User: A tyrosine sits among the exposed side chains of a helix on my target, a GNAT family N-acetyltransferase from Erysipelothrix. How does my 63-residue minibinder meet that site?

Target: MKLERVVYPMIRHATLEDLNILLDLDNDIEYSEMENIIKLERVLVYENEDKLIGWLRYNMFWDHIPFLNKLYILKPYRNKGIGLELMNYWETELRAMGHYLAMTSSLAEESAQHFYRKLEYQDAGSFVLPGENLEIIFVKQLGQV

Starting binder: MSEEEVEEIEEQVREIMIELRALRRQLDQMEANGSSPDDIEEIREIIDILQFRKNMLIRMLMQ

The two are predicted to dock like this:
């Protein structure tokens, strides 16, 4: 299909070409870990007009359950449904890969918990790391088991 | 959409993901080896087409 670039935002896996840009934007992960999860295809980027404006990265809880570690949208682009679109894309891709569970977590006092509850994530426990506030663990069943 | 139709689309998504992985690895090697710009661009175009098709299939599944 040849469209003029009717601008559909593009969700794709990050490549190593994205590594430095992502490290500049994401202060919560070390270089070697970002490199590793990009190679494992565990980073999704949201592009608009060739600009990276959001990303999602996950790893594997118990080595086989996708666990979302970061969902971030640049401030000017928030509250436009981009986070929802990234999550829906991620969950759909996971289901196509044969995963039937997805997990994440959020601090109890952060508004992010309401976002995950709206996406039908359910409480599955909690933990407290030393010196930190309560973290809620969320789980969602992807499609019919 | 029936469960069978969903499974068929999911298989197509998986197949595209495998092919994209291989093409990106190939592209990395071509760039490291100094392949011609025309050959590199051809692979990039194939990657773009497959990525677009995958996104269309994902959007069908999301409905």

Model: Every structure and outcome here is computed, not measured. The binder's second helix lays Asn55 and Ile58 against that tyrosine, target Tyr89, while its first helix runs past target Ala96, Met97 and Glu41. This design is the first baseline, and each step is compared with the best design so far.

User: Is the variant with R21N and R24N an improvement over the baseline?

Model: No, it is predicted to be on par. On the first helix, binder Arg21 gives up its salt bridge to target Glu41, and position 24 goes from grazing target Thr15 to grazing Glu41. The binder shifts and its Gln51 gains a hydrogen bond to that glutamate, which may compensate. Neither substitution is kept.

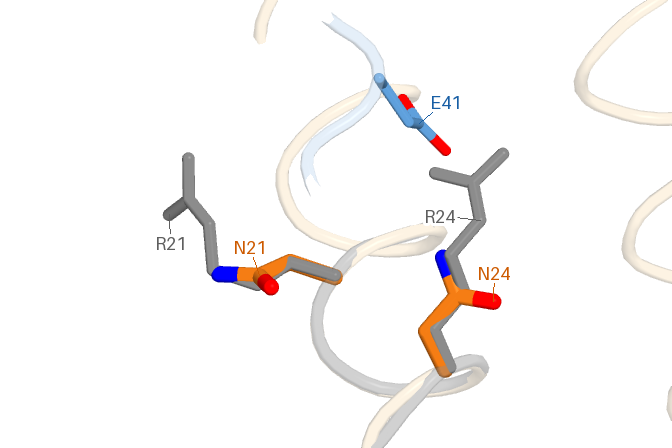
R21N and R24N near target Glu41, with the old binder laid onto the new pose, old side chains gray, new ones orange and target residues blue. Throughout, dashed lines are the polar contacts of just the one model drawn; the text counts only contacts that most of the models share.

User: If the E31D variant were built, would it beat the baseline?

Model: Probably not; the predictions are even. Binder Glu31, on the first helix, lies near the like charge of target Glu17. The shorter aspartate has no lasting contact, but any relief from repulsion seems too small to matter. Glu31 stays.

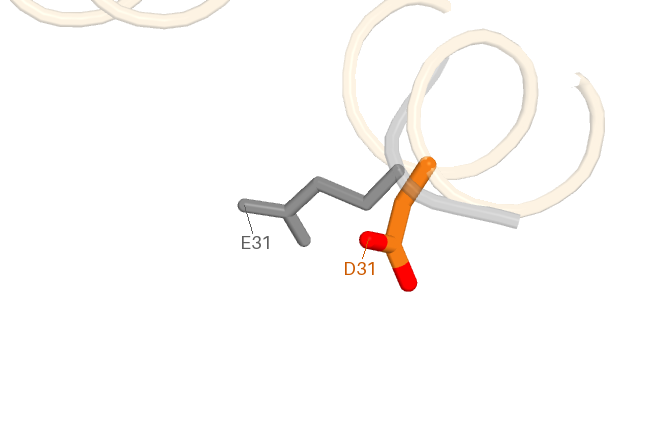
E31D, with the old binder laid onto the new pose and no target residue near enough to draw.

User: Is the variant with E3D and I58L worse at binding?

Model: Yes, it is predicted to be worse, and it cannot be placed reliably on the target. In the baseline, binder Glu3 only brushes target Gln144, whereas Ile58 rests against target Tyr89, Thr92 and Glu93. Leucine's different branching may fit that patch poorly, though the two substitutions are not separated. Both are dropped.

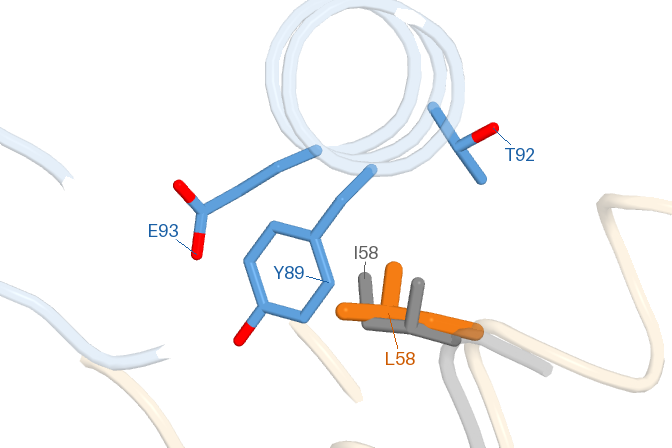
I58L with target Tyr89, Thr92 and Glu93.

User: Compared with the baseline, does E10P improve binding?

Model: No, predicted binding declines sharply. Binder Glu10 forms a salt bridge with target Arg95 and lies against Ala96; with proline, no dependable binding arrangement emerges. Proline lacks both the charge and the backbone hydrogen a helix relies on, so it probably disturbs the first helix too. It is rejected.

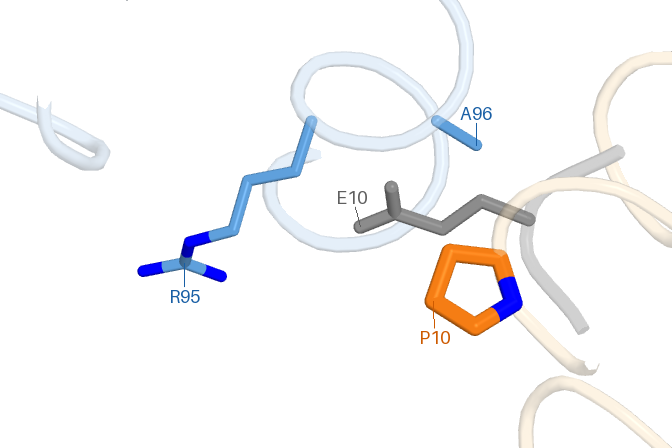
E10P with target Arg95 and Ala96.

User: True or false: L61Y with M62R would cost some binding.

Model: True, a loss is predicted. Near the end of the second helix, binder Leu61 and Met62 cover target Thr92, and Met62 also meets target Asn88. The variant's placement is uncertain. A bulky ring or a new charge may suit this patch less than the nonpolar originals, and either could be responsible. The baseline stands.

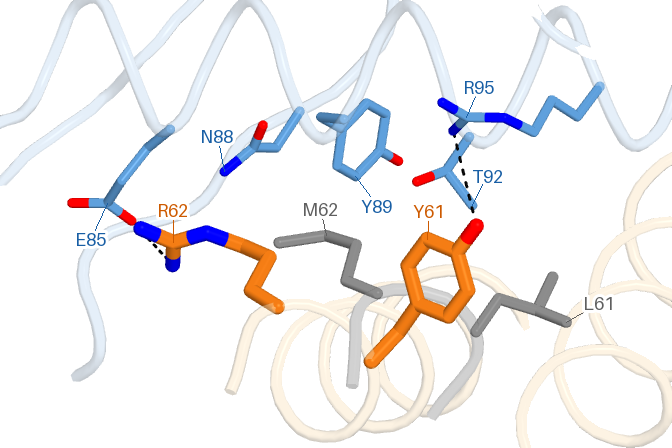
L61Y and M62R with target Glu85, Asn88, Tyr89, Thr92 and Arg95.

User: Is R14K an improvement over the baseline?

Model: No, it is computed to be on par. Arg14, on the binder's first helix, hydrogen-bonds to the backbone of target Ala96, while lysine only skims Ala96 and Met97. That bond appears dispensable, but with nothing gained, Arg14 stays.

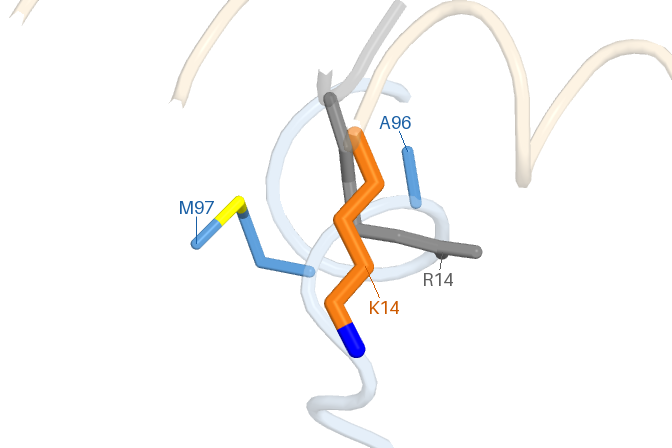
R14K with target Ala96 and Met97.

User: Assuming the E10Y variant were built, would it beat the baseline?

Model: Most likely yes, according to the prediction. Binder position 10 trades its salt bridge for a ring lying against target Thr92, Arg95 and Ala96, and binder Glu7 takes over the pairing with Arg95. Covering the alanine and the arginine's hydrocarbon stem plausibly outweighs two losses: binder Arg14's hydrogen bond, and Leu61's contact with target Thr92. E10Y joins the baseline.

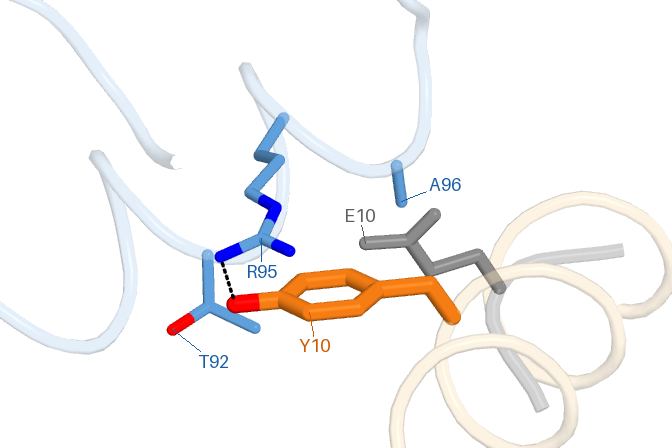
E10Y with target Thr92, Arg95 and Ala96.

User: Is the variant with R21S and F52V worse than this baseline?

Model: No, it is predicted to be better. Binder Ser21 hydrogen-bonds to target Glu41 in place of the salt bridge. On the second helix, Val52 gives up the phenylalanine's contact with target Tyr8, and Leu61 returns to target Thr92. These contacts do not clearly explain the gain, and neither substitution can take the credit alone. Both are carried forward.

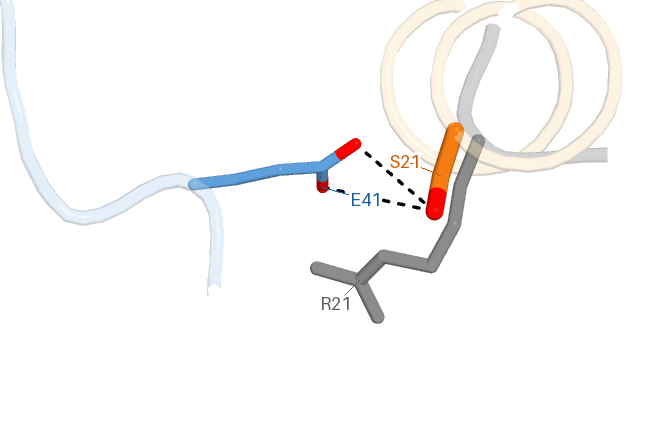
R21S with target Glu41.

User: Against the baseline, does M17R with I58V improve binding?

Model: No, predicted binding falls steeply, leaving no trustworthy model of the complex. Binder Met17 ordinarily nestles against target Glu93 and Met97, and Ile58 against target Tyr89 and Thr92. Arginine may force a charge into a snug spot, while valine offers less surface for packing. Either could do the damage, and both are discarded.

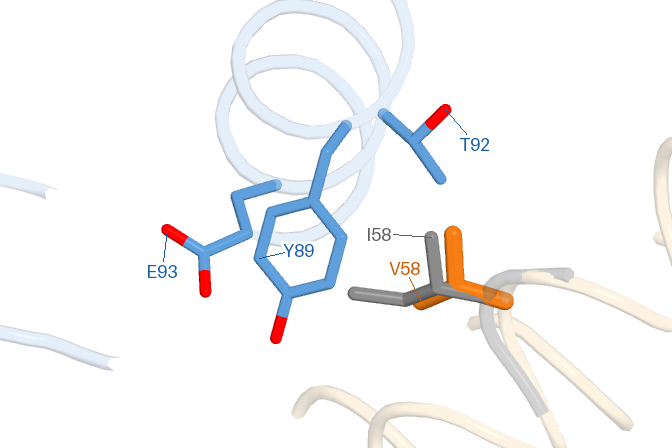
I58V with target Tyr89, Thr92 and Glu93, the variant laid onto the earlier design's pose.

User: True or false: E45D would cost some binding.

Model: False; predicted binding is retained. Neither acid makes a lasting target contact from this position on the binder's second helix, so shortening it seems immaterial. Glu45 stays.

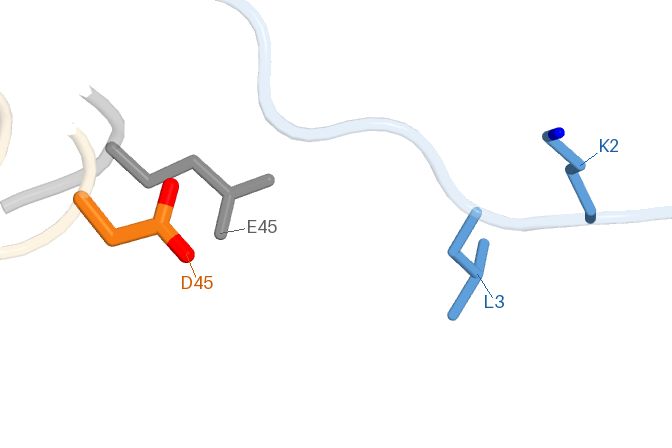
E45D with target Lys2 and Leu3.

User: Is S21R with Q51D an improvement?

Model: No, the prediction puts it level. Binder Arg21 restores the salt bridge to target Glu41. On the second helix, Gln51 touches target Met10 and Arg12 and hydrogen-bonds to Tyr89 and the Ile11 backbone, whereas aspartate merely grazes target Pro9. Either those contacts matter little or the arginine offsets their loss. Neither substitution is kept.

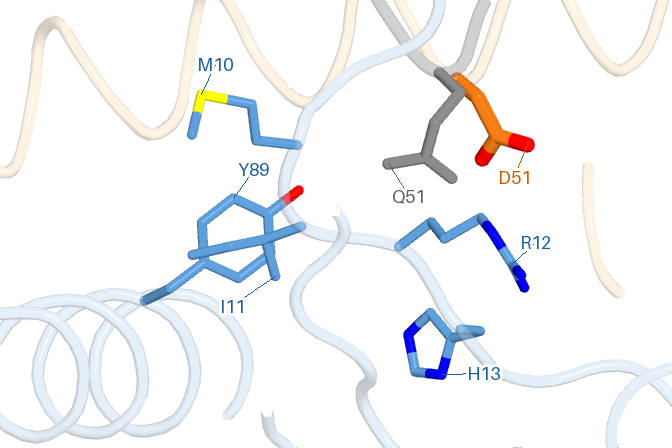
Q51D with target Met10, Ile11, Arg12, His13 and Tyr89.

User: If built, would the K54Y variant beat the baseline?

Model: Probably not; it is expected to fall short. Lys54, on the binder's second helix, forms a salt bridge with target Glu93. Tyrosine still touches and hydrogen-bonds to that glutamate, but it is neutral, and binder Asn55 loses its packing against target Tyr89. A positive charge seems to suit this spot better, and Lys54 stays.

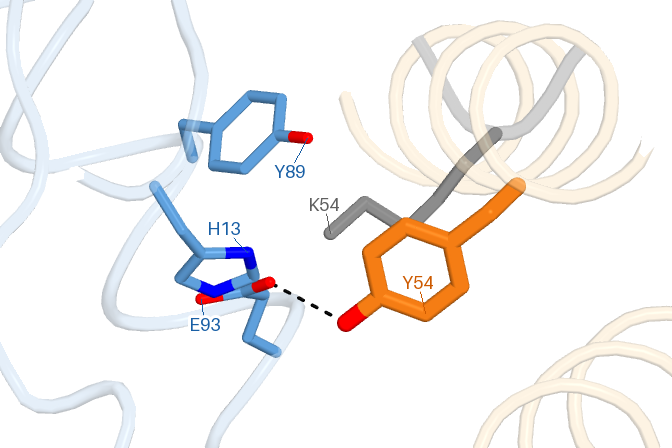
K54Y with target His13, Tyr89 and Glu93.

User: Is the binder with Y10L and E41L worse than the baseline?

Model: No, it is predicted to be equivalent. Leucine covers target Arg95 and Ala96 as tyrosine does, suggesting that nonpolar bulk serves here even without a ring. The binder's own position 41 has no persistent target contact either way, and its Leu61 slips off target Thr92. The baseline is unchanged.

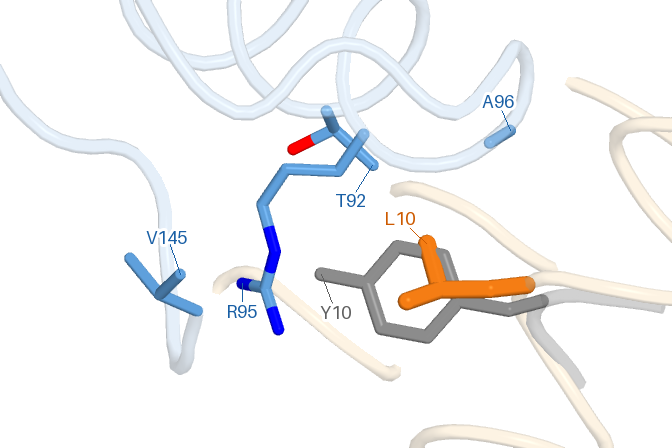
Y10L with target Thr92, Arg95, Ala96 and Val145.

User: Compared with the baseline, does Y10N with Q51M improve binding?

Model: No, modelled binding declines. The binder's small, polar Asn10 reaches target Ala96 but not Arg95. Its Met51 keeps only the contact with target Arg12, losing the glutamine's hydrogen bonds. Since an earlier step tolerates losing Gln51, position 10 is the likelier cause, though this pair cannot prove it. Both are dropped.

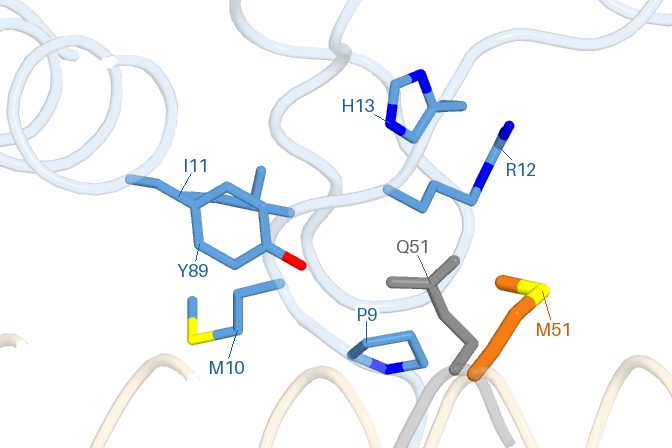
Q51M with target Pro9, Met10, Ile11, Arg12, His13 and Tyr89.

User: True or false: R24V with R59L would cost some binding.

Model: False; binding is predicted to hold. Binder Arg24 loses the salt bridge it now makes with target Glu41, and Arg59 its glancing contact with target Pro9 and Glu85. Neither replacement engages the target, but binder Lys54 gains a hydrogen bond to target Tyr89, perhaps compensating. The baseline keeps both arginines.

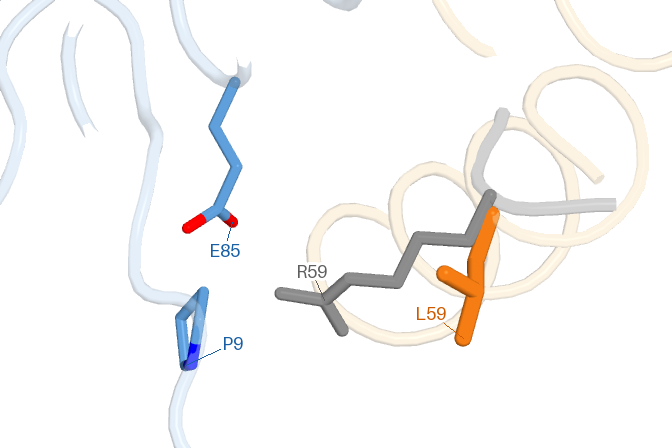
R59L with target Pro9 and Glu85.

User: Is D28Y with D48F an improvement over the baseline?

Model: Yes, it is a predicted improvement. Neither binder aspartate holds a target contact, whereas Tyr28 on the first helix reaches target Leu16, and Phe48 on the second settles against target Met10, on a strand. The rings probably help by covering nonpolar side chains that short, charged residues leave unused. Their separate shares are unknown, and both enter the baseline.

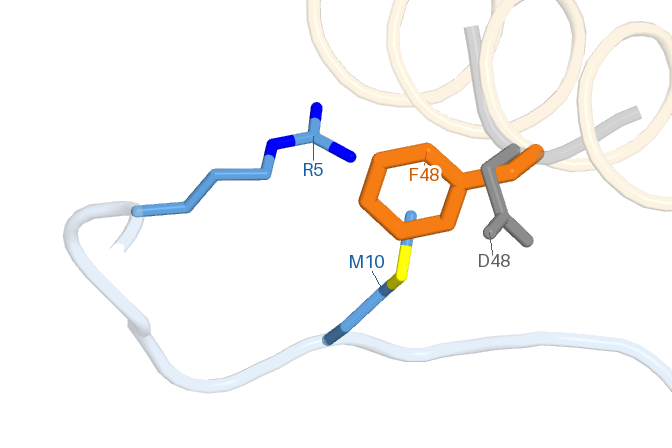
D48F with target Arg5 and Met10.

User: Assuming the V6E variant were built, would it beat that baseline?

Model: Probably not; they are expected to be even. Position 6, early in the binder's first helix, has no stable target contact as valine or glutamate, so the new charge apparently finds no partner. Val6 stays.

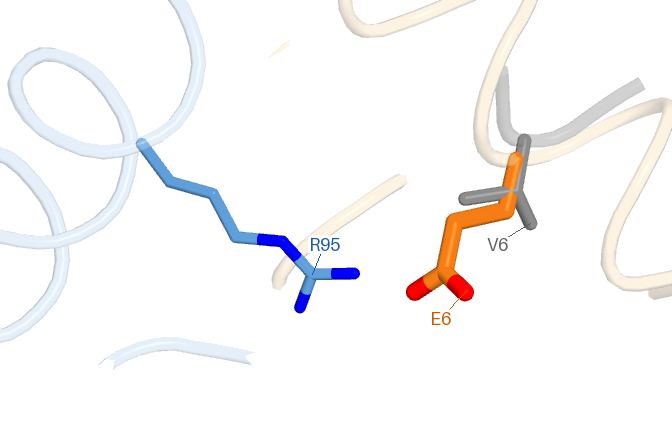
V6E with target Arg95.

User: Is the variant with Y10F and V13A worse at binding?

Model: Yes, it is predicted to be far worse. Binder Phe10 keeps the contacts with target Arg95 and Ala96, but Ala13 no longer reaches Ala96 as valine does. A new contact between binder Ile58 and target Glu93 does not rescue it. A gap at position 13 is the likelier cause, although losing the tyrosine's hydroxyl may also count. Neither substitution is kept.

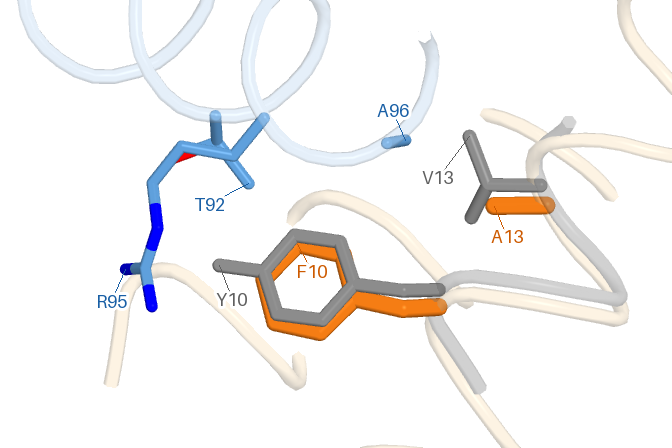
Y10F and V13A with target Thr92, Arg95 and Ala96.

User: Which design comes out best overall?

Model: The one carrying E10Y, R21S, D28Y, D48F and F52V. It is predicted to bind far better than the starting design, and its interface is modelled with confidence.

Final binder: MSEEEVEEIYEQVREIMIELSALRRQLYQMEANGSSPDDIEEIREIIFILQVRKNMLIRMLMQ

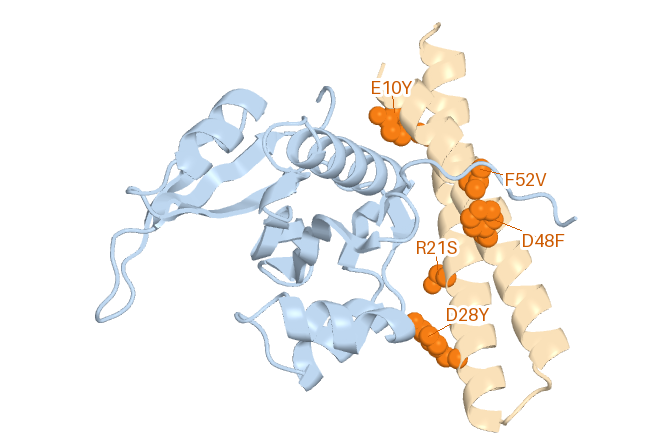
The whole final complex, with the target pale blue, the binder pale orange and side chains that differ from the start as orange spheres.

User: What does this target want from a binder?

Model: The predictions favor nonpolar cover along the target helix from Asn88 to Met97. On the binder's first helix, that means a large side chain at position 10 against target Arg95 and Ala96, with Val13 and Met17 alongside. Tyrosine at 10 is the only gain traced to a single substitution, and leucine appears comparable. On the second helix, the favored design keeps Ile58, Leu61 and Met62 around target Tyr89 and Thr92. Aromatic rings at binder positions 28 and 48, favored as a pair, extend the cover to target Leu16 and Met10.

Among polar contacts, the predictions favor binder Lys54 opposite target Glu93. Binder Ser21, facing target Glu41, is favored in combination with Val52. Binder Asn55 hydrogen-bonds to target Tyr89 and the Ile11 backbone, and binder Arg44 pairs with target Glu17, but no step tests either.

The predictions argue against proline at binder position 10 and tyrosine at 54. With less certainty, because the substitutions come in pairs, they also disfavor a small polar residue at 10, shrinking Val13, putting arginine at 17 or 62, reshaping Ile58 and enlarging Leu61. The substitutions tried at the peripheral positions 6, 31 and 45 leave predicted binding about where it is.